An arginine in one of the target's loops makes a good landmark, with its charged tip on a long, greasy stalk. Elsewhere in the site lie a methionine-rich nonpolar patch and several acidic side chains. The target was a Bacillaceae protein annotated as containing a membrane lipoprotein lipid attachment site, and the binder was a nanobody. Nothing here was measured: every structure and every effect is a prediction.

The target sequence: MKRFLVGAILLLILSGCQSYETMSLLDESVETVNVSESQGRGDMNQEILHSFNKEKELKFWERAITNARLQSGGEALDNPDYDVMVEYKAEDAARLPTHAIHLWLGKEGEKSYFMYIEGDGVYETSAKVTKEMREYLLSGE

The starting nanobody: QVQLVESGGGLVQAGGSLRLSCAASGFRLGLYNMYWYRQAPGKEREWVAAIRVFGDKTEYADSVKGRFTISRDNAKNTVYLQMNSLKPEDTAVYYCYVHRRREYWGQGTQVTVSA

In silico complex, binder last:
Amino acid sequence: MKRFLVGAILLLILSGCQSYETMSLLDESVETVNVSESQGRGDMNQEILHSFNKEKELKFWERAITNARLQSGGEALDNPDYDVMVEYKAEDAARLPTHAIHLWLGKEGEKSYFMYIEGDGVYETSAKVTKEMREYLLSGE
Amino acid sequence: QVQLVESGGGLVQAGGSLRLSCAASGFRLGLYNMYWYRQAPGKEREWVAAIRVFGDKTEYADSVKGRFTISRDNAKNTVYLQMNSLKPEDTAVYYCYVHRRREYWGQGTQVTVSA
């Protein structure tokens, strides 16, 4: 009986690893979203490919990122396709962080994935969001 | 283990120059905006300079504009403050700063400008 109780506790702990966590940004106005082609994990390519600063564009990127859901089973991902840098408006330039994010952009009909460059969680998007990101990044809008 | 270690402070006569360095460890400096602050005795810590993540955008407090230059070398994981035409009012402890999810401060380096 005591061995089964310990086993049940361990199983409950393991099954509790499911997450409804979404990716976070600061509760601050975003000034710019810059996208570069990625050159691998752990750093950001400094050569900007796209710079988004229009309200509609910023709202899209904010939603795409903050609606992404943490995956529960460590996905083995290859090299990212893009690096995404979120910069916030700051009346005091000294105060706010940036968010640097890797993006694995799926094909149309597929999901896409985000990861904080210095983080360990993989966050997934919907196929609808993939299509919209592809329009921003691949068609020249 | 994030660390910021400042160096290059010292005693200098008015009109002189100093170059401060801030060596970063435990994170990639090129992913973040980097800042210099200073604190004179009996005063609040004040912002001095910022360098944005892309390296070509710099900002300065009005009191140092035209005299100080912030720069960085991402390959060396280091940010710099070149201070020219120093004045006695520039006397302070100078701090390197980054905000990553929480704030991190260096230990500071003393700059003393004598008349």

Numbering runs sequentially along each chain, with no antibody scheme. At the start, the binder's CDR3 lay against that arginine, target Arg95, CDR2 covered the patch around target Met44 and Met85, and CDR1 reached target Asp43 and Glu118. Every swap was in the binder, and each mutant was built on and compared with the best design so far, the template.

We begin with Glu59Leu and His99Leu. Glu59 in CDR2 had only grazed target Ala93, while His99 in CDR3 lay along target Arg95, Leu96 and Pro97, hydrogen-bonding to the arginine's backbone. By the model, this mutant was far more likely to bind, and it became the template. Leu59 remained peripheral, and Leu99 rested on Arg95. Leucine may suit that greasy stalk, though the contacts hardly explain so large a gain and neither swap can claim it alone.

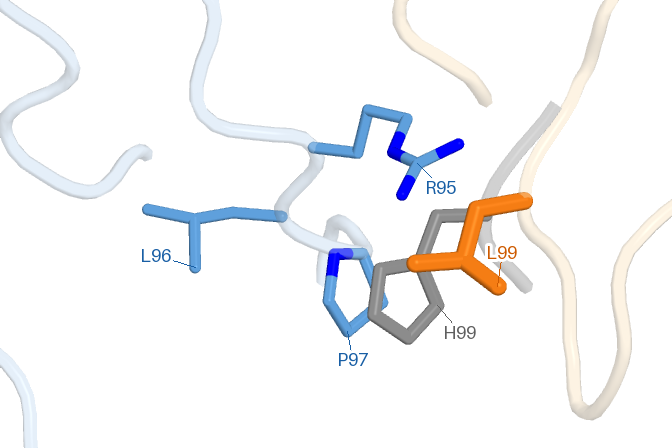
His99Leu beside target Arg95, Leu96 and Pro97, with the old side chain gray, the new one orange and the target's residues blue. Dashes in these pictures mark polar contacts in a single prediction; only those that persist from model to model count as bonds in the text.

Next came Val53Asn in CDR2, where valine had sat against target Met85 and Glu87. Binding became much less likely in the model, which found no convincing placement for the nanobody. A polar amide was probably a poor partner for methionine.

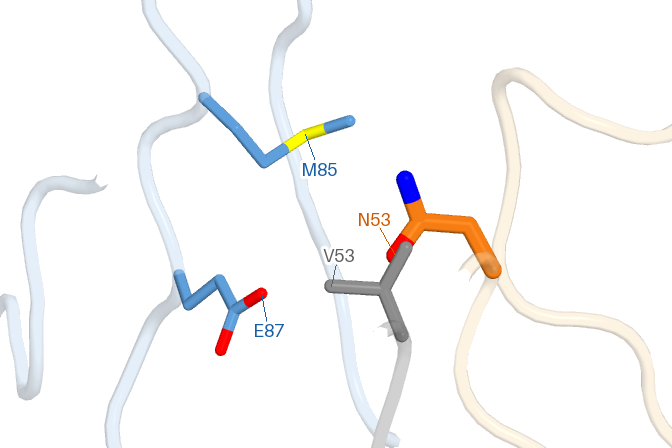
Val53Asn with target Met85 and Glu87.

Phe54Ile was paired with Leu99Tyr. Phe54 in CDR2 had spread across target Asn34, Met44, Gln46, Ile48, Met85 and Glu87, and Leu99 leaned on Arg95. The pair came out far less likely to bind, by the model. Ile54 reached only Ile48 and Met85, and Tyr99 met Pro97 instead of Arg95. Losing the broad ring at 54 was a plausible cause, though the tyrosine may have contributed.

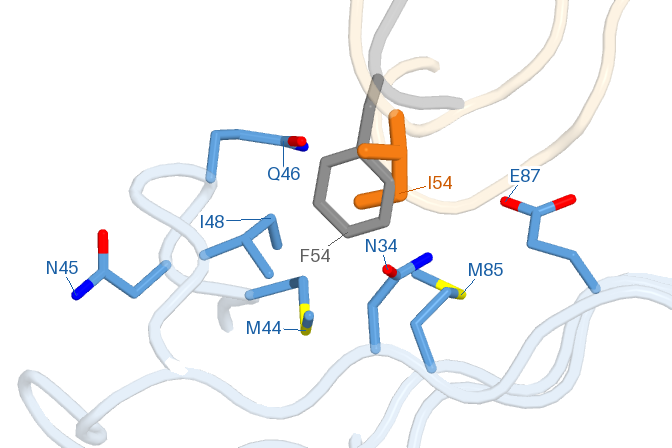
Phe54Ile with target Asn34, Met44, Gln46, Ile48, Met85 and Glu87.

Val53Ile and Asp56Glu each added a carbon in CDR2. Valine had touched target Met85 and Glu87, and Asp56 lay near Glu87's like charge. The modelled chance of binding fell steeply, and no reliable complex emerged. Isoleucine may have crowded the spot, or the longer acid may have sharpened the repulsion.

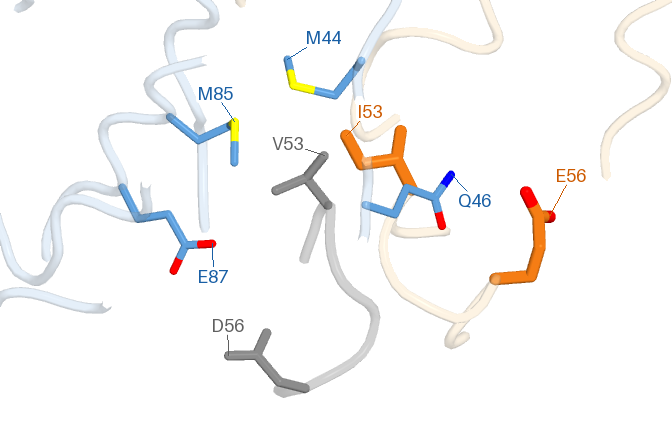
Val53Ile and Asp56Glu with target Met44, Gln46, Met85 and Glu87.

Val53Pro replaced that same valine over target Met85 and Glu87. The model judged this mutant more likely to bind, and it took over as the template. Proline kept both contacts and added target Thr98, while binder Tyr35 gained a hydrogen bond to the backbone of target Ala94. The compact, nonpolar ring probably fitted snugly and may have stiffened the loop.

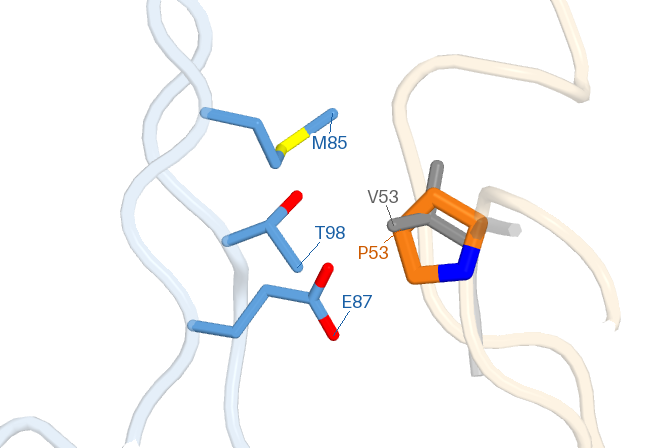
Val53Pro with target Met85, Glu87 and Thr98.

Next door, Arg52His removed an arginine that formed salt bridges with target Glu31 and Glu87 and a hydrogen bond to the backbone of Tyr88. The result was much less likely to bind, by the model. Histidine still hydrogen-bonded to Glu87, but the salt bridges were gone. Short and mostly neutral, it presumably could not satisfy this acidic corner.

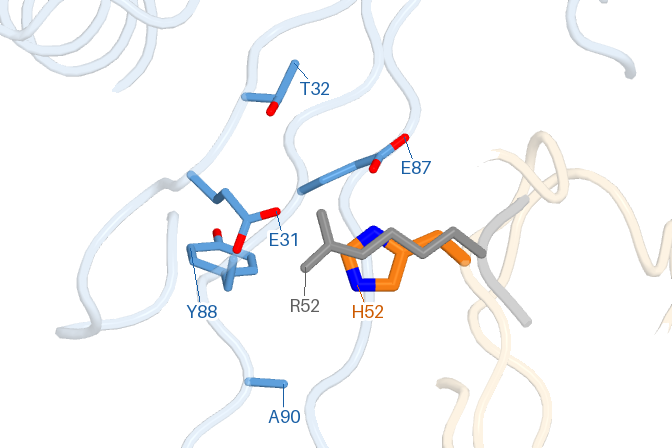
Arg52His with target Glu31, Glu87 and Tyr88.

In CDR1, Phe27Lys came with Leu31Tyr. Phe27 had merely brushed target Glu118, whereas Leu31 nestled among target Asp43, Met44, Ile117 and Glu118, its backbone hydrogen-bonded to Thr98. Here the model made binding far less likely and gave no trustworthy arrangement. Tyrosine may have been too big for the leucine's niche, or the loop may have needed Phe27 for its shape.

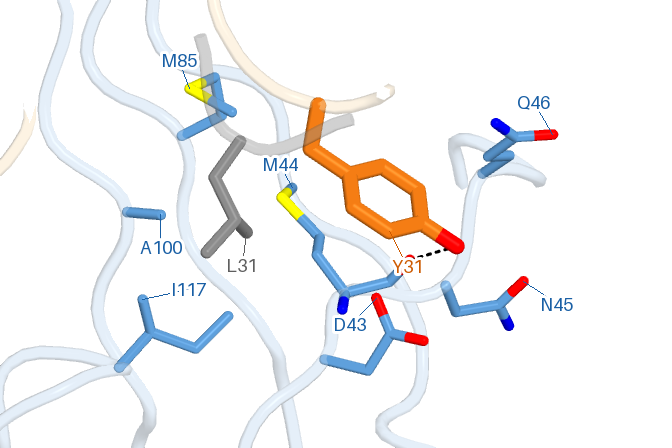
Leu31Tyr with target Asp43, Met44, Ala100 and Ile117.

Then we had Pro53Val with Arg100Leu. Proline had rested on target Met85, Glu87 and Thr98, and Arg100 in CDR3 formed a salt bridge with target Glu118. The predicted likelihood of binding dropped sharply, with no dependable docking to inspect. Valine was already known to trail proline, and removing the charge opposite Glu118 probably deepened the loss.

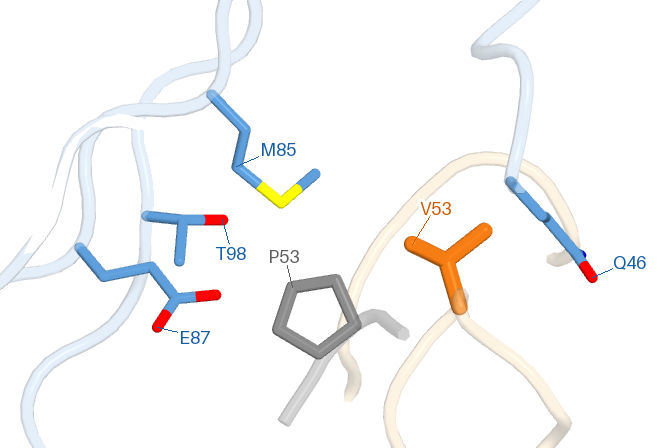
Pro53Val with target Met85, Glu87 and Thr98.

Tyr32Arg changed a CDR1 tyrosine that lay against target Glu118 and hydrogen-bonded to it. By the model, the mutant was much less likely to bind, and its position on the target was left unresolved. Opposite charges were evidently not enough. Perhaps the long arginine fitted badly where a ring had been, with binder Arg100 already serving that glutamate.

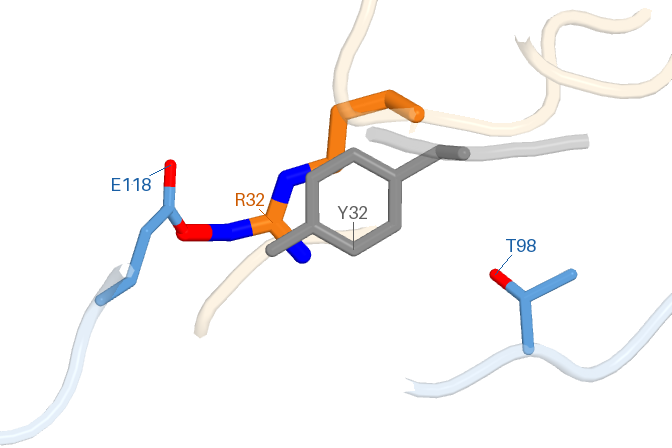
Tyr32Arg with target Thr98 and Glu118.

Phe27Gly and Arg28His altered neighbours in CDR1. Phe27 had skimmed target Glu118, and Arg28 lay against target Asp43 in a salt bridge. Together they left binding far less likely in the model. Gly27 made no lasting contact, and His28 scarcely reached Asp43. The broken salt bridge could account for this, as could a loop loosened by glycine.

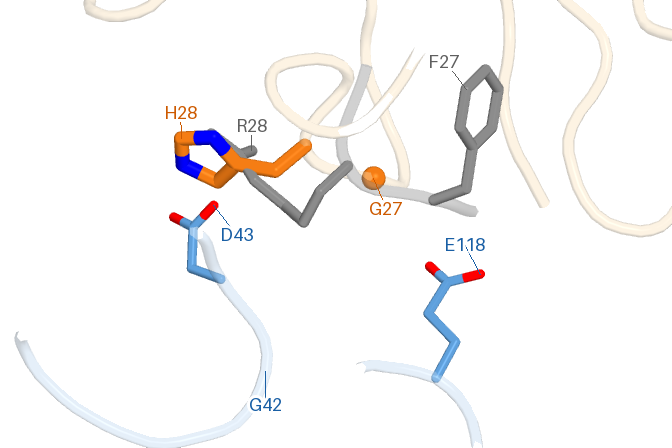
Arg28His and Phe27Gly with target Gly42, Asp43 and Glu118.

Tyr32His was combined with Leu59Glu, a return to the starting residue. Tyr32 had its packing and hydrogen bond with target Glu118, while Leu59 just grazed target Asp92. This mutant was more likely to bind, by the model, and both swaps passed into the template. His32 kept the hydrogen bond, and Glu59 stayed at the fringe. A smaller ring may have suited Glu118, or an exposed position may have preferred an acid; the contacts did not settle it.

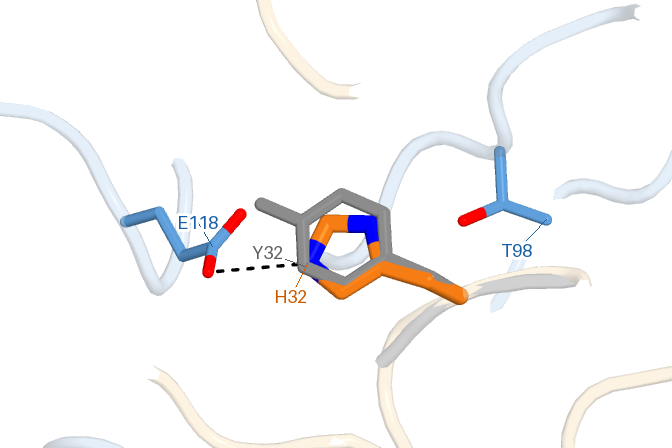
Tyr32His with target Thr98 and Glu118.

Leu99Ile rearranged the branching of a side chain that now lay along target Arg95, Leu96 and Pro97. The modelled likelihood of binding was essentially unchanged, and the template kept leucine. Isoleucine touched the same residues, suggesting that size and greasiness mattered more here than exact shape.

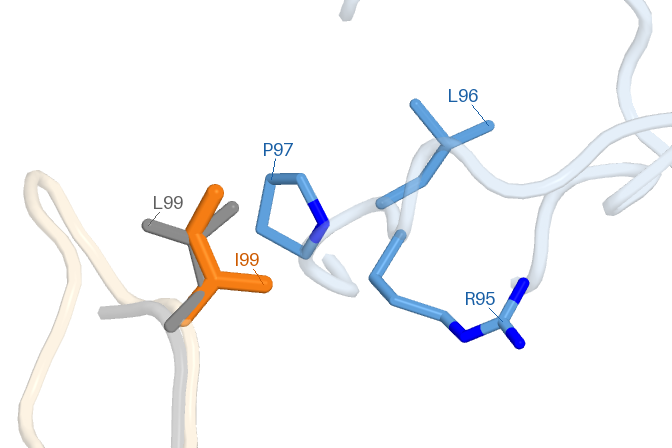
Leu99Ile with target Arg95, Leu96 and Pro97.

Tyr35Trp arrived with Pro53Ala. Tyr35 in CDR1 had leaned on target Arg95, and Pro53 on Met85, Glu87 and Thr98. The model rated the combination much less likely to bind. Tryptophan still met Arg95, but alanine made only faint contact with the proline's partners. Underfilling that spot seemed the likelier cause, although the bulkier tryptophan could not be cleared.

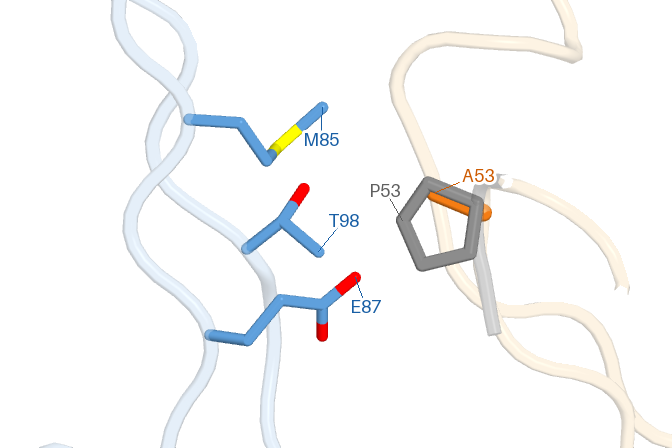
Pro53Ala with target Met85, Glu87 and Thr98.

Now consider Gly30Asp with Phe54Gly. Gly30 in CDR1 had lightly touched target Gln46 and Met85, and Phe54 covered the patch around Met44, Ile48 and Met85. Binding was far less likely, by the model, and no credible complex formed. Glycine presumably left the patch bare, while the aspartate brought more negative charge to an already acidic site.

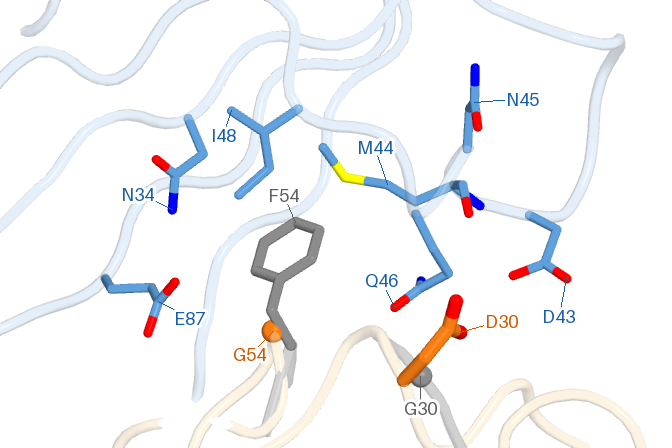
Phe54Gly and Gly30Asp, laid onto the earlier design's pose, with target Asn34, Asp43, Met44, Gln46 and Ile48.

Phe54Ile and Arg100Leu were then tried together, replacing the ring on the target's nonpolar patch and a salt bridge to target Glu118. Predicted chances of binding declined heavily. Ile54 held Met44, Ile48 and Met85 but lost Asn34 and Gln46, and Leu100 only brushed target Pro97. Both losses probably counted, though neither swap was ever tested alone.

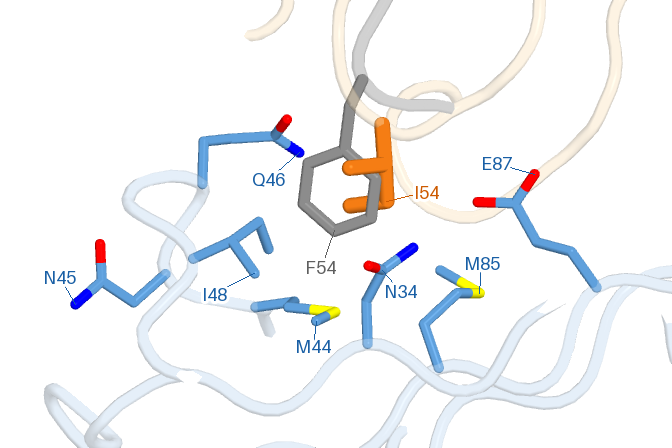
Phe54Ile with target Asn34, Met44, Gln46, Ile48 and Met85.

Tyr97Leu took away a CDR3 ring that rested on target Arg95. The model found the mutant about as likely to bind as the template, which retained tyrosine. Leucine rested on Arg95 too, so an aromatic ring appeared to be optional here.

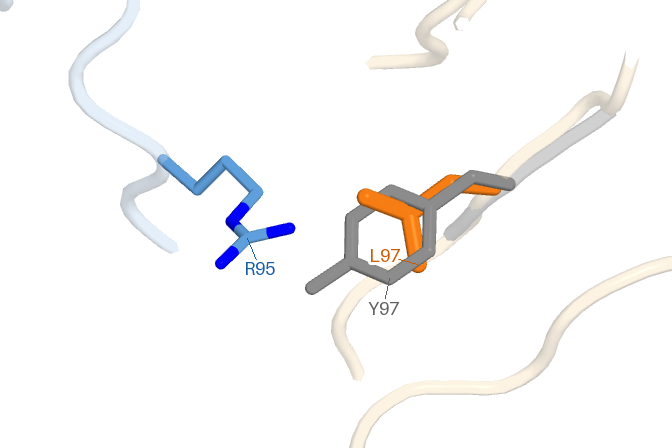
Tyr97Leu with target Arg95.

Arg52Gly was joined to Tyr97Asn. Arg52 had engaged target Glu31, Glu87 and the Tyr88 backbone, and Tyr97 lay on Arg95. This mutant was less likely to bind, by the model. Gly52 had no stable contact, Asn97 hydrogen-bonded to Arg95, and binder Lys57 picked up a salt bridge with target Glu87. That stand-in charge may explain why the loss was milder than with histidine at 52.

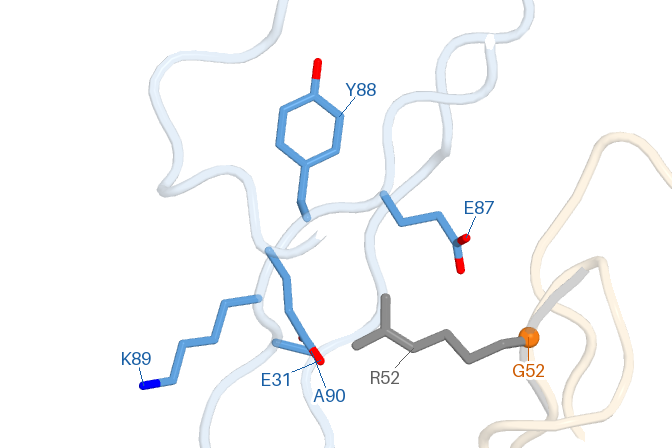
Arg52Gly with target Glu31, Glu87 and Tyr88.

The best design overall therefore carried Tyr32His, Val53Pro and His99Leu, with Glu59 restored. By the model, it was far more likely to bind than the starting nanobody, and its interface was predicted with confidence.

Its sequence: QVQLVESGGGLVQAGGSLRLSCAASGFRLGLHNMYWYRQAPGKEREWVAAIRPFGDKTEYADSVKGRFTISRDNAKNTVYLQMNSLKPEDTAVYYCYVLRRREYWGQGTQVTVSA

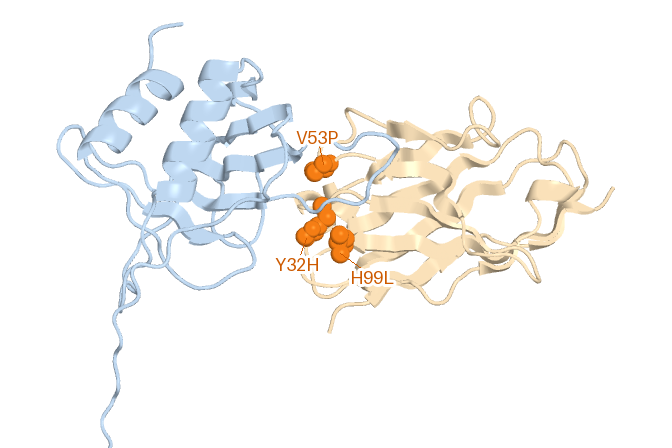
The whole final complex, with the target pale blue, the binder pale orange and side chains that differ from the start as orange spheres.

So what does this target want? The predictions favor a broad aromatic at binder position 54 over target Met44, Ile48 and Met85, with proline beside it at 53 and leucine at 31 against target Met44 and Ile117. They favor binder arginines facing the acids: Arg52 at Glu31 and Glu87, Arg28 at Asp43, and Arg100 at Glu118, where a hydrogen-bonding ring at 32 also fits. Along our landmark, target Arg95, they favor leucine or isoleucine at 99 and accept tyrosine or leucine at 97.

They argue against asparagine at 53, arginine at 32 and histidine at 52. Less firmly, because those swaps came in pairs, they also discourage shrinking Phe54, enlarging Leu31, placing alanine or isoleucine at 53, and giving up the positive charges at 28 and 100.